# Editing a nanobody against a dehydrogenase C-terminal domain

This site asks a binder to cover aliphatic side chains on a helix and several strands while accommodating the arginines, lysine and aspartate beside them. Burying hydrocarbon is generally favorable, but taking water away from a charge is costly. The target is a UDP-glucose/GDP-mannose dehydrogenase C-terminal domain-containing protein from Acidobacteriota, and the binder is a 125-residue nanobody.

Target sequence: MLLLGVAYKKDINDVRESPALSIIDRLRAKGADVRYHDPFVEEVRFDDSHTEGGGEALRSVELTDAELKAADCVVIVTDHSGIDYHHVTALAPLIVDTRNALNGDLRRASRARIIRL

Starting nanobody: QVQLVESGGGSVQAGGSLRLSCAASGTILDRYLVGWFRQAPGKEREGVAALLTIIDEPYYADSVKGRFTVSLDNAKNTVYLQMNSLKPEDTALYYCAAVKVLRGPSEPSGVPEYWGQGTQVTVSA

Backbone model:
């Protein structure tokens, strides 16, 4: 599973209040392989780790062809203007758009199955 | 084979409550995005609520936030939509749909998408 957008563009200190980070943390606790891409948030930390020595860190992955094709599902959590949605809709097998980020032209041209809320 | 069956629709006066059920057979709903959708006559189908079942994470359309609640009963393999403070504008045919979002390595290629037949909700003024 690949998440697009993890929250605030400017304030990485507010990352713990992000809905996307709570989702990632809980998915990882269930053993899911979850990754994220956010052009404004390169790294996030999870302070509630049970690991000695501090919290875990997760880094933004590049939106490569390989990453998009390998994702079972791409979930749009934050609508960022810097994300190339043409690239995403061309290669992702499934897109769940929780923010209405994809316009009608993208949806009609998409090879992906799109679920819009 | 996977089947989704909606139930719990009916007629109710404005301000009333209904609980819809989406019962699954042929799969376990614990690795799905389960969505509730509705379609009123002459209108496009719209998303109402969804649940990412593995972590019990809900999503709601703005028009229903604070009034509707989506949940999963793992023991019954059923997703519920609790609808409170119903309005005439909520009158529609309600569908559930399930999309498997965390597939195992032996599962078929392509993304499964399953739909129920729908259940009618009618809210009178």
């Amino acid at each position: 599973m690949l998440l697009l957008g993890v929250a605030y563009k400017k304030d990485i200190n507010d990352v713990r209040e992000s809905p996307a980070l709570s989702i990632i943390d809980r998915l990882r606790a269930k053993g899911a392989d979850v990754r994220y891409h956010d052009p404004f948030v390169e790294e996030v930390r999870f302070d509630d780790s049970h690991t000695e020595g501090g919290g875990e860190a997760l880094r933004s992955v590049e939106l490569t062809d390989a990453e998009l094709k390998a994702a079972d599902c791409v979930v749009i959590v934050t609508d960022h203007s810097g994300i190339d949605y043409h690239h995403v809709t061309a290669l992702a097998p499934l897109i769940v758009d929780t923010r209405n980020a994809l316009n009608g032209d993208l949806r009609r041209a998409s090879r992906a199955r799109i679920i819009r809320l | 084979q996977v089947q989704l069956v909606e139930s719990g629709g009916g007629s109710v006066q404005a301000g009333g409550s209904l609980r819809l059920s989406c019962a699954a057979s042929g799969t376990i709903l614990d690795r799905y995005l389960v969505g509730w959708f509705r379609q009123a006559p002459g209108k496009e189908r719209e998303g109402v609520a969804a649940l990412l079942t593995i972590i019990d994470e809900p999503y709601y359309a703005d028009s229903v936030k604070g009034r509707f609640t989506v949940s999963l009963d793992n023991a019954k393999n059923t997703v519920y939509l609790q609808m409170n403070s119903l309005k005439p504008e909520d009158t529609a045919l309600y569908y559930c749909a399930a999309v498997k979002v965390l597939r195992g390595p032996s599962e078929p290629s392509g993304v499964p998408e399953y739909w129920g037949q729908g259940t009618q909700v009618t809210v009178s003024a």

All structures and binding outcomes here are computed, and none has been measured. Numbering runs sequentially along each chain, without an antibody scheme. Each candidate is made by editing the incumbent, the best nanobody so far.

## I55E

Ile55 in CDR2 rests against the target's helical Ile23, Arg26 and Leu27, with a backbone hydrogen bond to Arg26. Predicted binding under I55E is severely impaired. The candidate has no reliable pose, so its contacts are unknown. Probably a carboxylate costs too much to bury between two aliphatic residues, even with an arginine nearby.

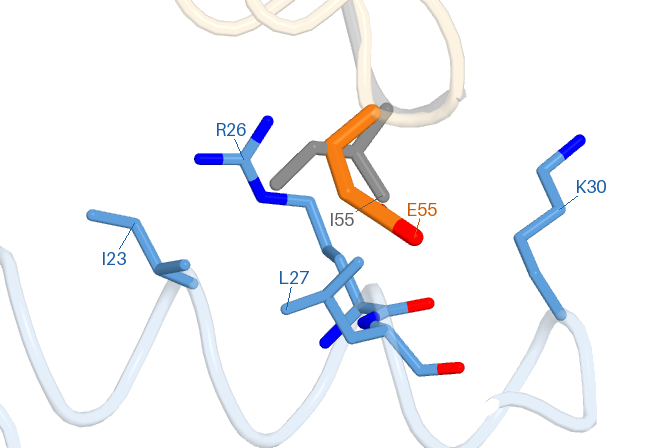
I55E laid onto the earlier pose, with the old side chain gray, the new one orange, and target Ile23, Arg26, Leu27 and Lys30 blue. Throughout, dashed lines are the polar contacts of just the one model drawn; the discussion ignores those that don't recur across predictions.

## Y59P

Tyr59, also in CDR2, lies against target Thr98 and Leu117. The predicted effect of Y59P, judged against the incumbent, is a reduction in binding. No dependable complex emerges. Proline removes the aromatic ring and constrains the backbone, and either could be responsible.

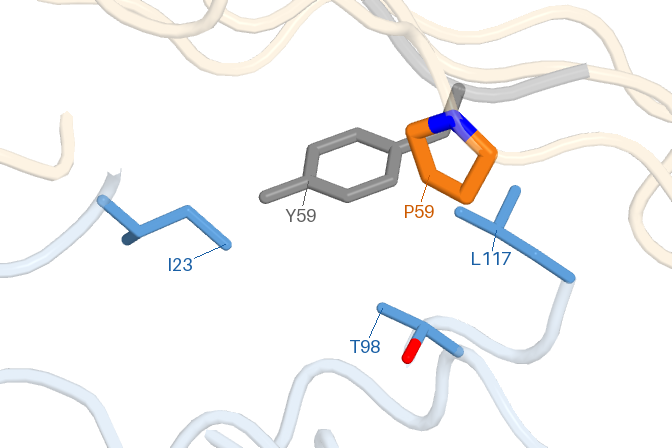
Y59P beside target Ile23, Thr98 and Leu117.

## E57Q

Glu57 in CDR2 touches target Ile23 and forms a salt bridge with Arg26. Relative to the incumbent, E57Q is predicted to give a roughly equivalent binder, and is not kept. Gln57 still meets Ile23 and hydrogen bonds to Arg26, suggesting that a neutral group of equal reach can replace the charge.

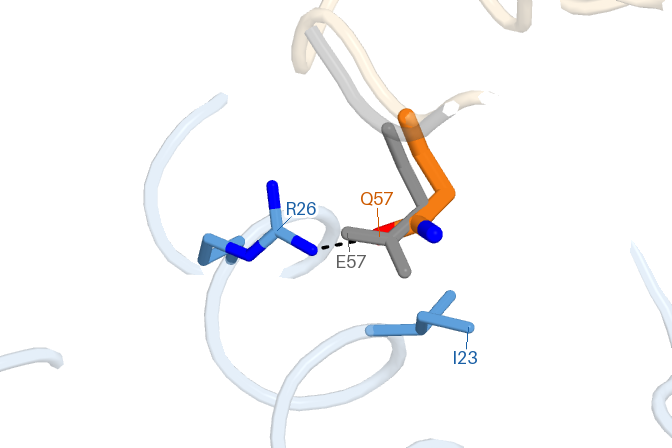
E57Q with target Ile23 and Arg26.

## L52A

Leu52 in CDR2 only grazes target Met1 and Leu27. In the L52A candidate, the modelled interaction is greatly weakened, and the binder's placement becomes uncertain. Such light contacts do not explain so large a loss. Leucine may support the shape of CDR2, holding its neighbors against the helix.

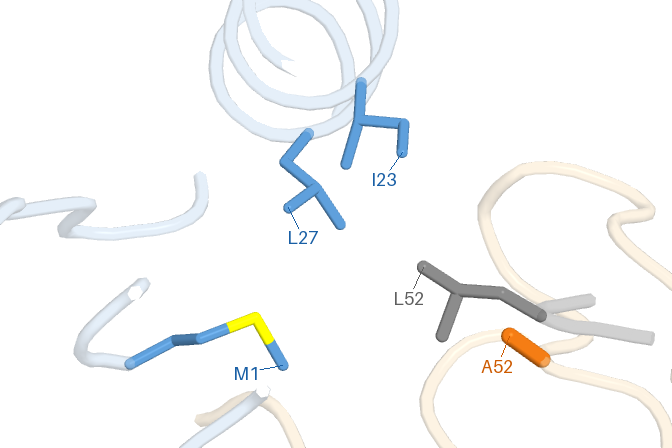
L52A near target Met1, Ile23 and Leu27.

## V99I

Val99 in CDR3 sits on the target's strand residues Leu94 and Ile115. Predicted binding under V99I is improved, and this candidate becomes the incumbent. Ile99 keeps both partners, and the binder's framework Phe37 now meets Ile115 too. The extra carbon probably fills spare room while preserving valine's β-branched shape.

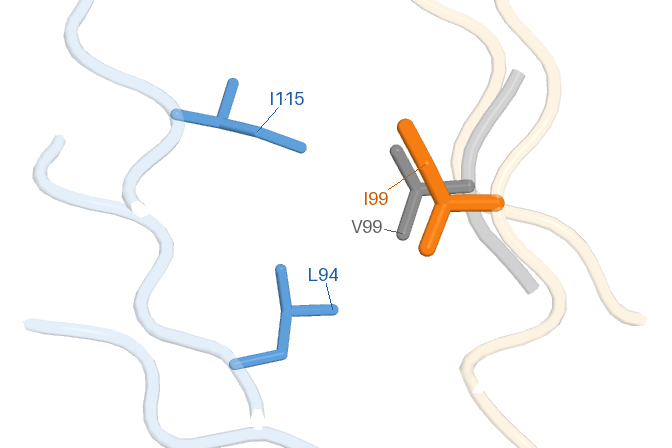
V99I against target Leu94 and Ile115.

## E57W

E57W puts an indole where the binder's glutamate meets target Ile23 and pairs with Arg26. Its computed effect on binding is a large reduction, leaving no trustworthy pose. Since glutamine is tolerated, lost charge alone is an unlikely cause. Bulk, or the lack of an oxygen to accept arginine's hydrogen bond, is more plausible.

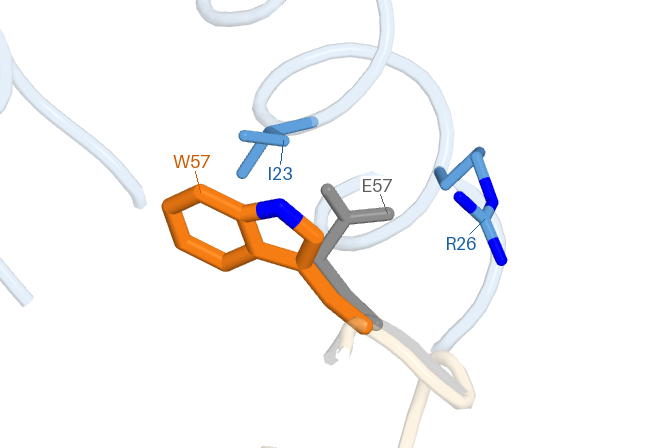
E57W with target Ile23 and Arg26.

## E57Q alongside Ile99

Glutamine again replaces the binder's Glu57 beside target Ile23 and Arg26, now with Ile99 present. Relative to the incumbent, E57Q yields about the same predicted binding, so Glu57 stays. The Ile23 contact persists and a hydrogen bond again replaces the salt bridge, apparently an even trade in both backgrounds.

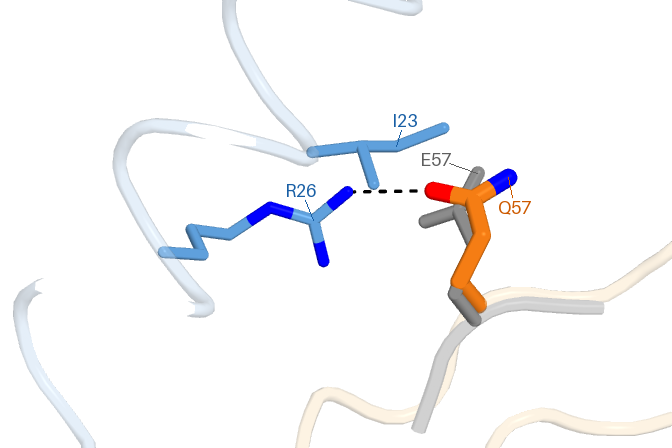
E57Q in the Ile99 design, with target Ile23 and Arg26.

## Y59F

The incumbent's Tyr59 contacts target Ile23, Thr98 and Leu117, and Y59F removes just its hydroxyl. In this candidate, the predicted interaction is strengthened, and the edit is carried forward. Phe59 touches the same residues. In these largely nonpolar surroundings, the hydroxyl may have cost more to desolvate than it returned.

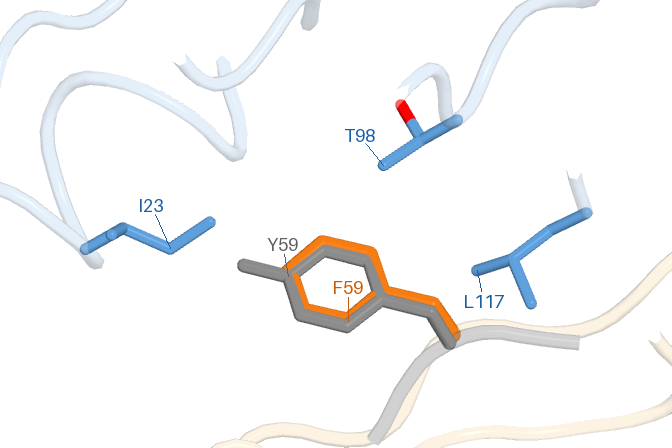
Y59F among target Ile23, Thr98 and Leu117.

## E57D

E57D shortens the binder's acid, which touches target Ile23 and pairs with Arg26, by a methylene. Computed binding under this edit is impaired. Asp57 retains both interactions and also packs against Arg26, while binder Glu113 gains packing with target Arg113. The contacts therefore do not explain the loss, though a shorter side chain might reach its partner only with strain.

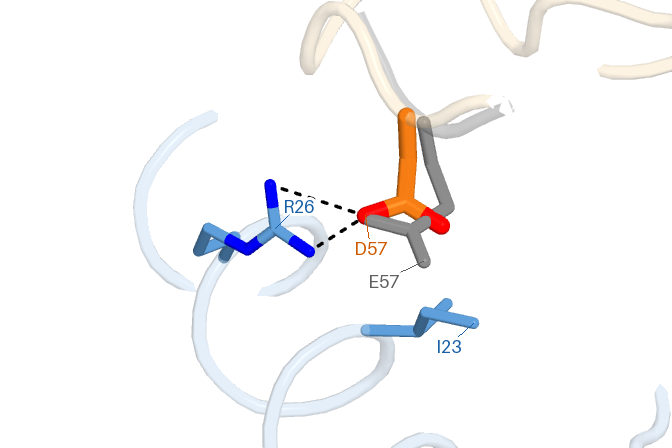
E57D with target Ile23 and Arg26.

## L33R

Leu33 in CDR1 covers Val96 on a target strand. The predicted effect of L33R, judged against the incumbent, is a steep drop in binding. The candidate cannot be placed with confidence. A long, charged side chain probably finds neither room nor solvation over this hydrophobic patch.

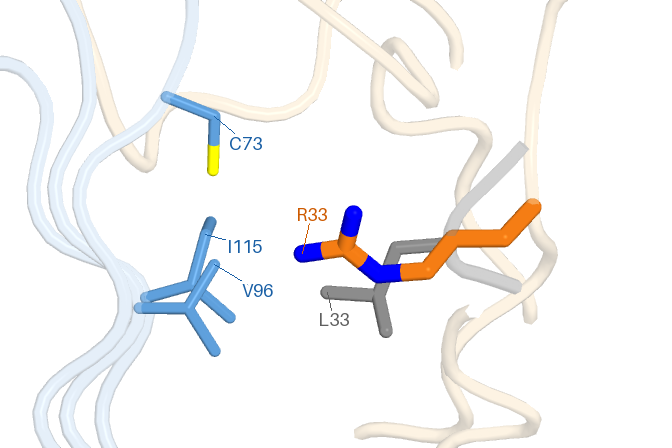
L33R laid onto the earlier pose, with target Cys73, Val96 and Ile115.

## L102G

Leu102 in CDR3 leans on target Met1. Relative to the incumbent, L102G is expected to make a poorer binder. Gly102 merely brushes target Asp72, and binder Val101 also loses Met1, although binder Arg103 gains a backbone hydrogen bond to Asp72. Uncovering the methionine and loosening the loop likely outweigh that bond.

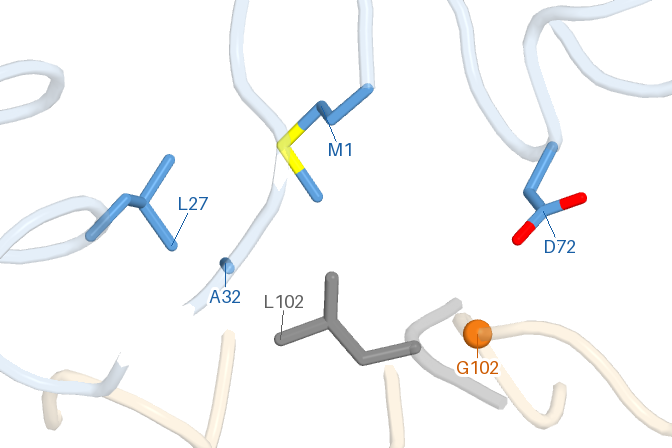
L102G near target Met1, Leu27, Ala32 and Asp72.

## E57P

E57P substitutes proline for the binder's glutamate at target Ile23 and Arg26. In this candidate, the computed interaction is much weaker, with no well-defined binding mode. Proline's side chain cannot hydrogen bond to the arginine, and its ring may also distort CDR2.

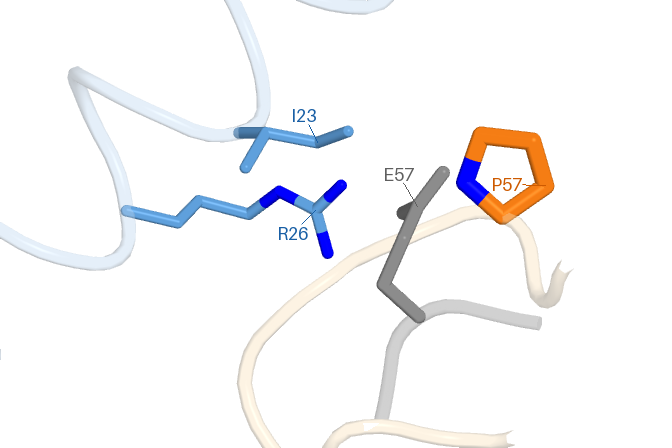
E57P laid onto the earlier pose, with target Ile23 and Arg26.

## A50I and L102W

Ala50 in CDR2 touches target Leu117, and binder Leu102 touches target Met1. Predicted binding under A50I with L102W is roughly preserved, and neither is kept.

Ile50 stays on Leu117, which gains binder Ala61 as a neighbor but loses binder Phe59. Trp102 lies on target Ala32, while binder Val101 and Arg103 lose their packing with target Met1 and Asp72, respectively. The edits could each be neutral, or they could cancel.

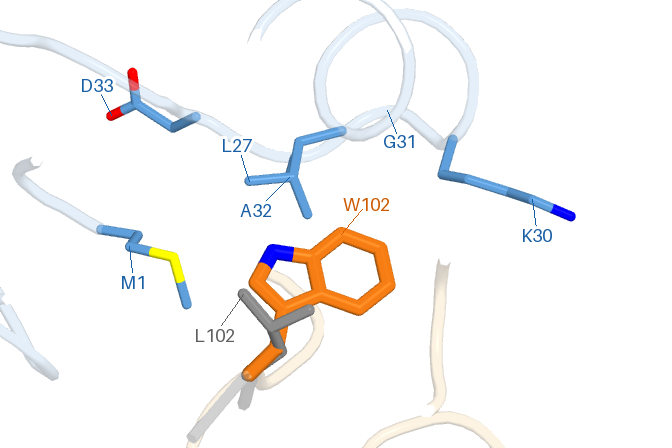
L102W with target Met1, Leu27, Lys30, Gly31, Ala32 and Asp33.

## A50L

A50L alone enlarges the binder's alanine facing target Leu117. Its predicted effect on binding is an improvement, making this candidate the incumbent. Leu50 reaches target Ile115 as well as Leu117, although binder Phe59 gives up Leu117. Leucine seems to span a hydrophobic gap that a methyl group leaves open.

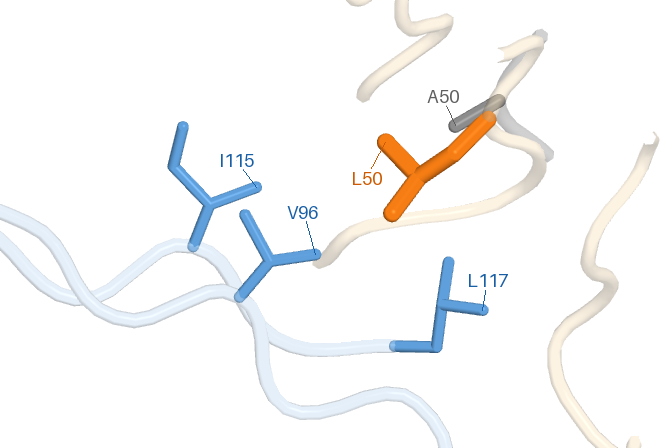
A50L over target Val96, Ile115 and Leu117.

## F59W and V111Q

Binder Phe59 now rests on target Ile23 and Thr98, and Val111 in CDR3 on target Leu94. Relative to the incumbent, F59W with V111Q makes a better predicted binder, and both are carried forward.

Trp59 keeps the same partners. Gln111 retains Leu94, adds target Asp72 and Pro93, and hydrogen bonds to the Asp72 backbone, while binder Leu52 loses target Leu27. The broader ring, the new polar anchor or both could account for the gain, since neither edit is tested alone.

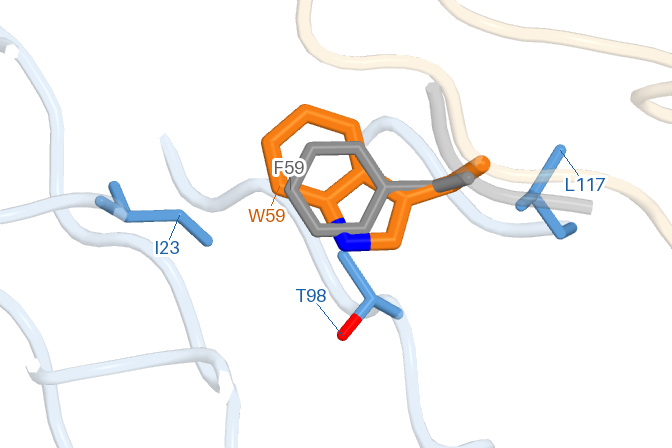
F59W with target Ile23, Thr98 and Leu117.

## K100R

Lys100 in CDR3 has no persistent contact with the target. In the K100R candidate, the modelled interaction is essentially preserved, and lysine stays. Arg100 finds no lasting partner either, though binder Leu102 picks up target Ala32. Exchanging one cation for another probably matters little where neither engages the target.

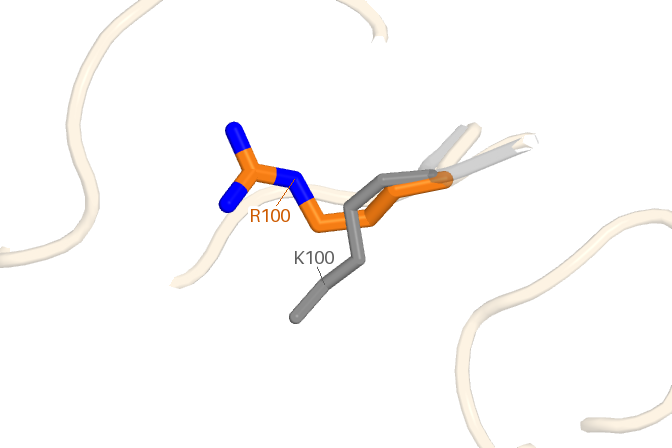
K100R, with no target residue close enough to draw.

## L50T and L102G

Binder Leu50 spans target Ile115 and Leu117, while binder Leu102 covers target Met1. Predicted binding under L50T with L102G is heavily impaired.

Thr50 only skims leucine's former partners, and Gly102 hardly reaches target Asp72. The binder shifts: its Leu33 gains Ile115, but its Gln111 loses the hydrogen bond and its packing with target Asp72 and Pro93. L102G alone was unfavorable earlier, and thinning a second hydrophobic contact plausibly compounds that, though L50T is never isolated.

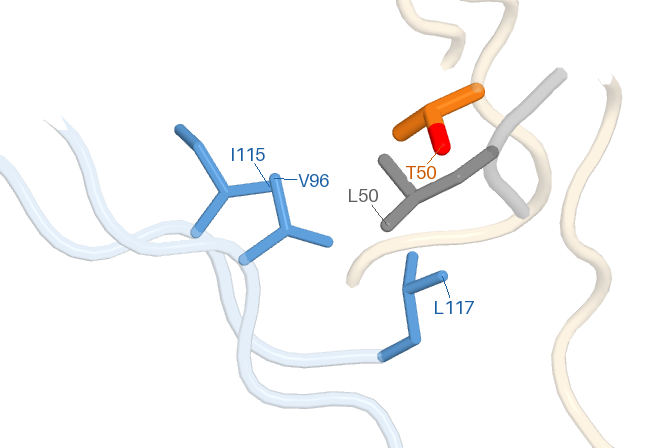
L50T with target Val96, Ile115 and Leu117.

## I54Y

Ile54 in CDR2 lies along target Lys30. The computed effect of I54Y on binding is about neutral, so the incumbent stands.

Tyr54 keeps that contact and adds backbone-mediated hydrogen bonds with Lys30. Binder Leu102 gains target Leu27 and a backbone hydrogen bond to Asp72, and binder Ile99 trades target Ile115 for Leu94. However, binder Leu33 leaves target Val96, and binder Gln111 loses its bond to Asp72. The gains and losses appear to balance.

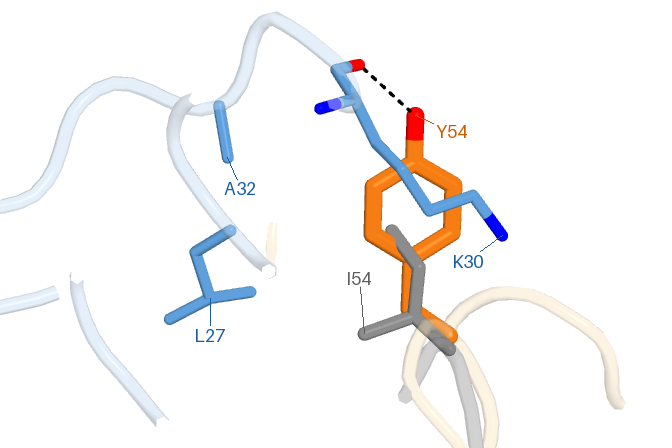
I54Y beside target Leu27, Lys30 and Ala32.

## The design with A50L, Y59W, V99I and V111Q

The best design overall is the F59W and V111Q candidate, which inherits V99I and A50L and reaches Trp59 by way of phenylalanine. It is predicted to bind far better than the starting nanobody, and its interface is modelled with confidence.

Final sequence: QVQLVESGGGSVQAGGSLRLSCAASGTILDRYLVGWFRQAPGKEREGVALLLTIIDEPWYADSVKGRFTVSLDNAKNTVYLQMNSLKPEDTALYYCAAIKVLRGPSEPSGQPEYWGQGTQVTVSA

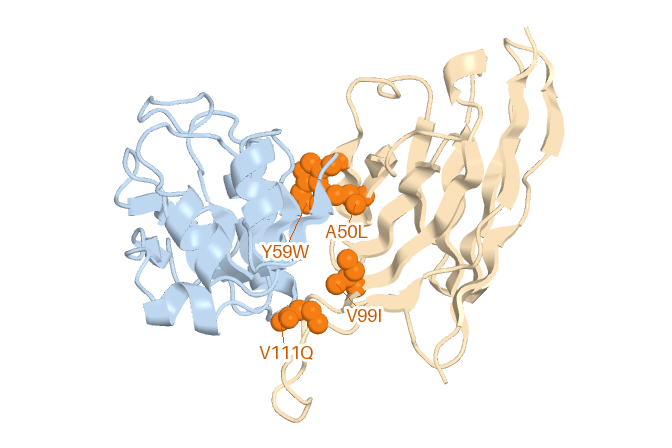
The whole final complex, with the target pale blue, the binder pale orange, and side chains that differ from the start as orange spheres.

## What this target wants from a binder

The predictions favor ample aliphatic cover over the target's Val96, Ile115 and Leu117, supplied by binder Leu33, Leu50 and Ile99 alongside the ring of Phe37. Binder Ile55 covers the helix, while Leu52, Val101 and Leu102 gather around target Met1. Binder position 59 suits an aromatic ring without a hydroxyl. Tryptophan there is favored in combination with Gln111, which reaches the target's backbone.

Among the polar contacts, binder position 57 does best with glutamate or glutamine, both offering target Arg26 an oxygen at the same reach. Binder Arg103 and Glu113 pair with target Asp72 and Arg113, but their importance is untested. Binder position 54 tolerates tyrosine, and position 100 arginine.

The predictions argue against arginine at binder position 33, glutamate at 55, proline at 57 or 59, aspartate or tryptophan at 57, and cutting back the leucines at 52 and 102, even where their direct contact looks modest.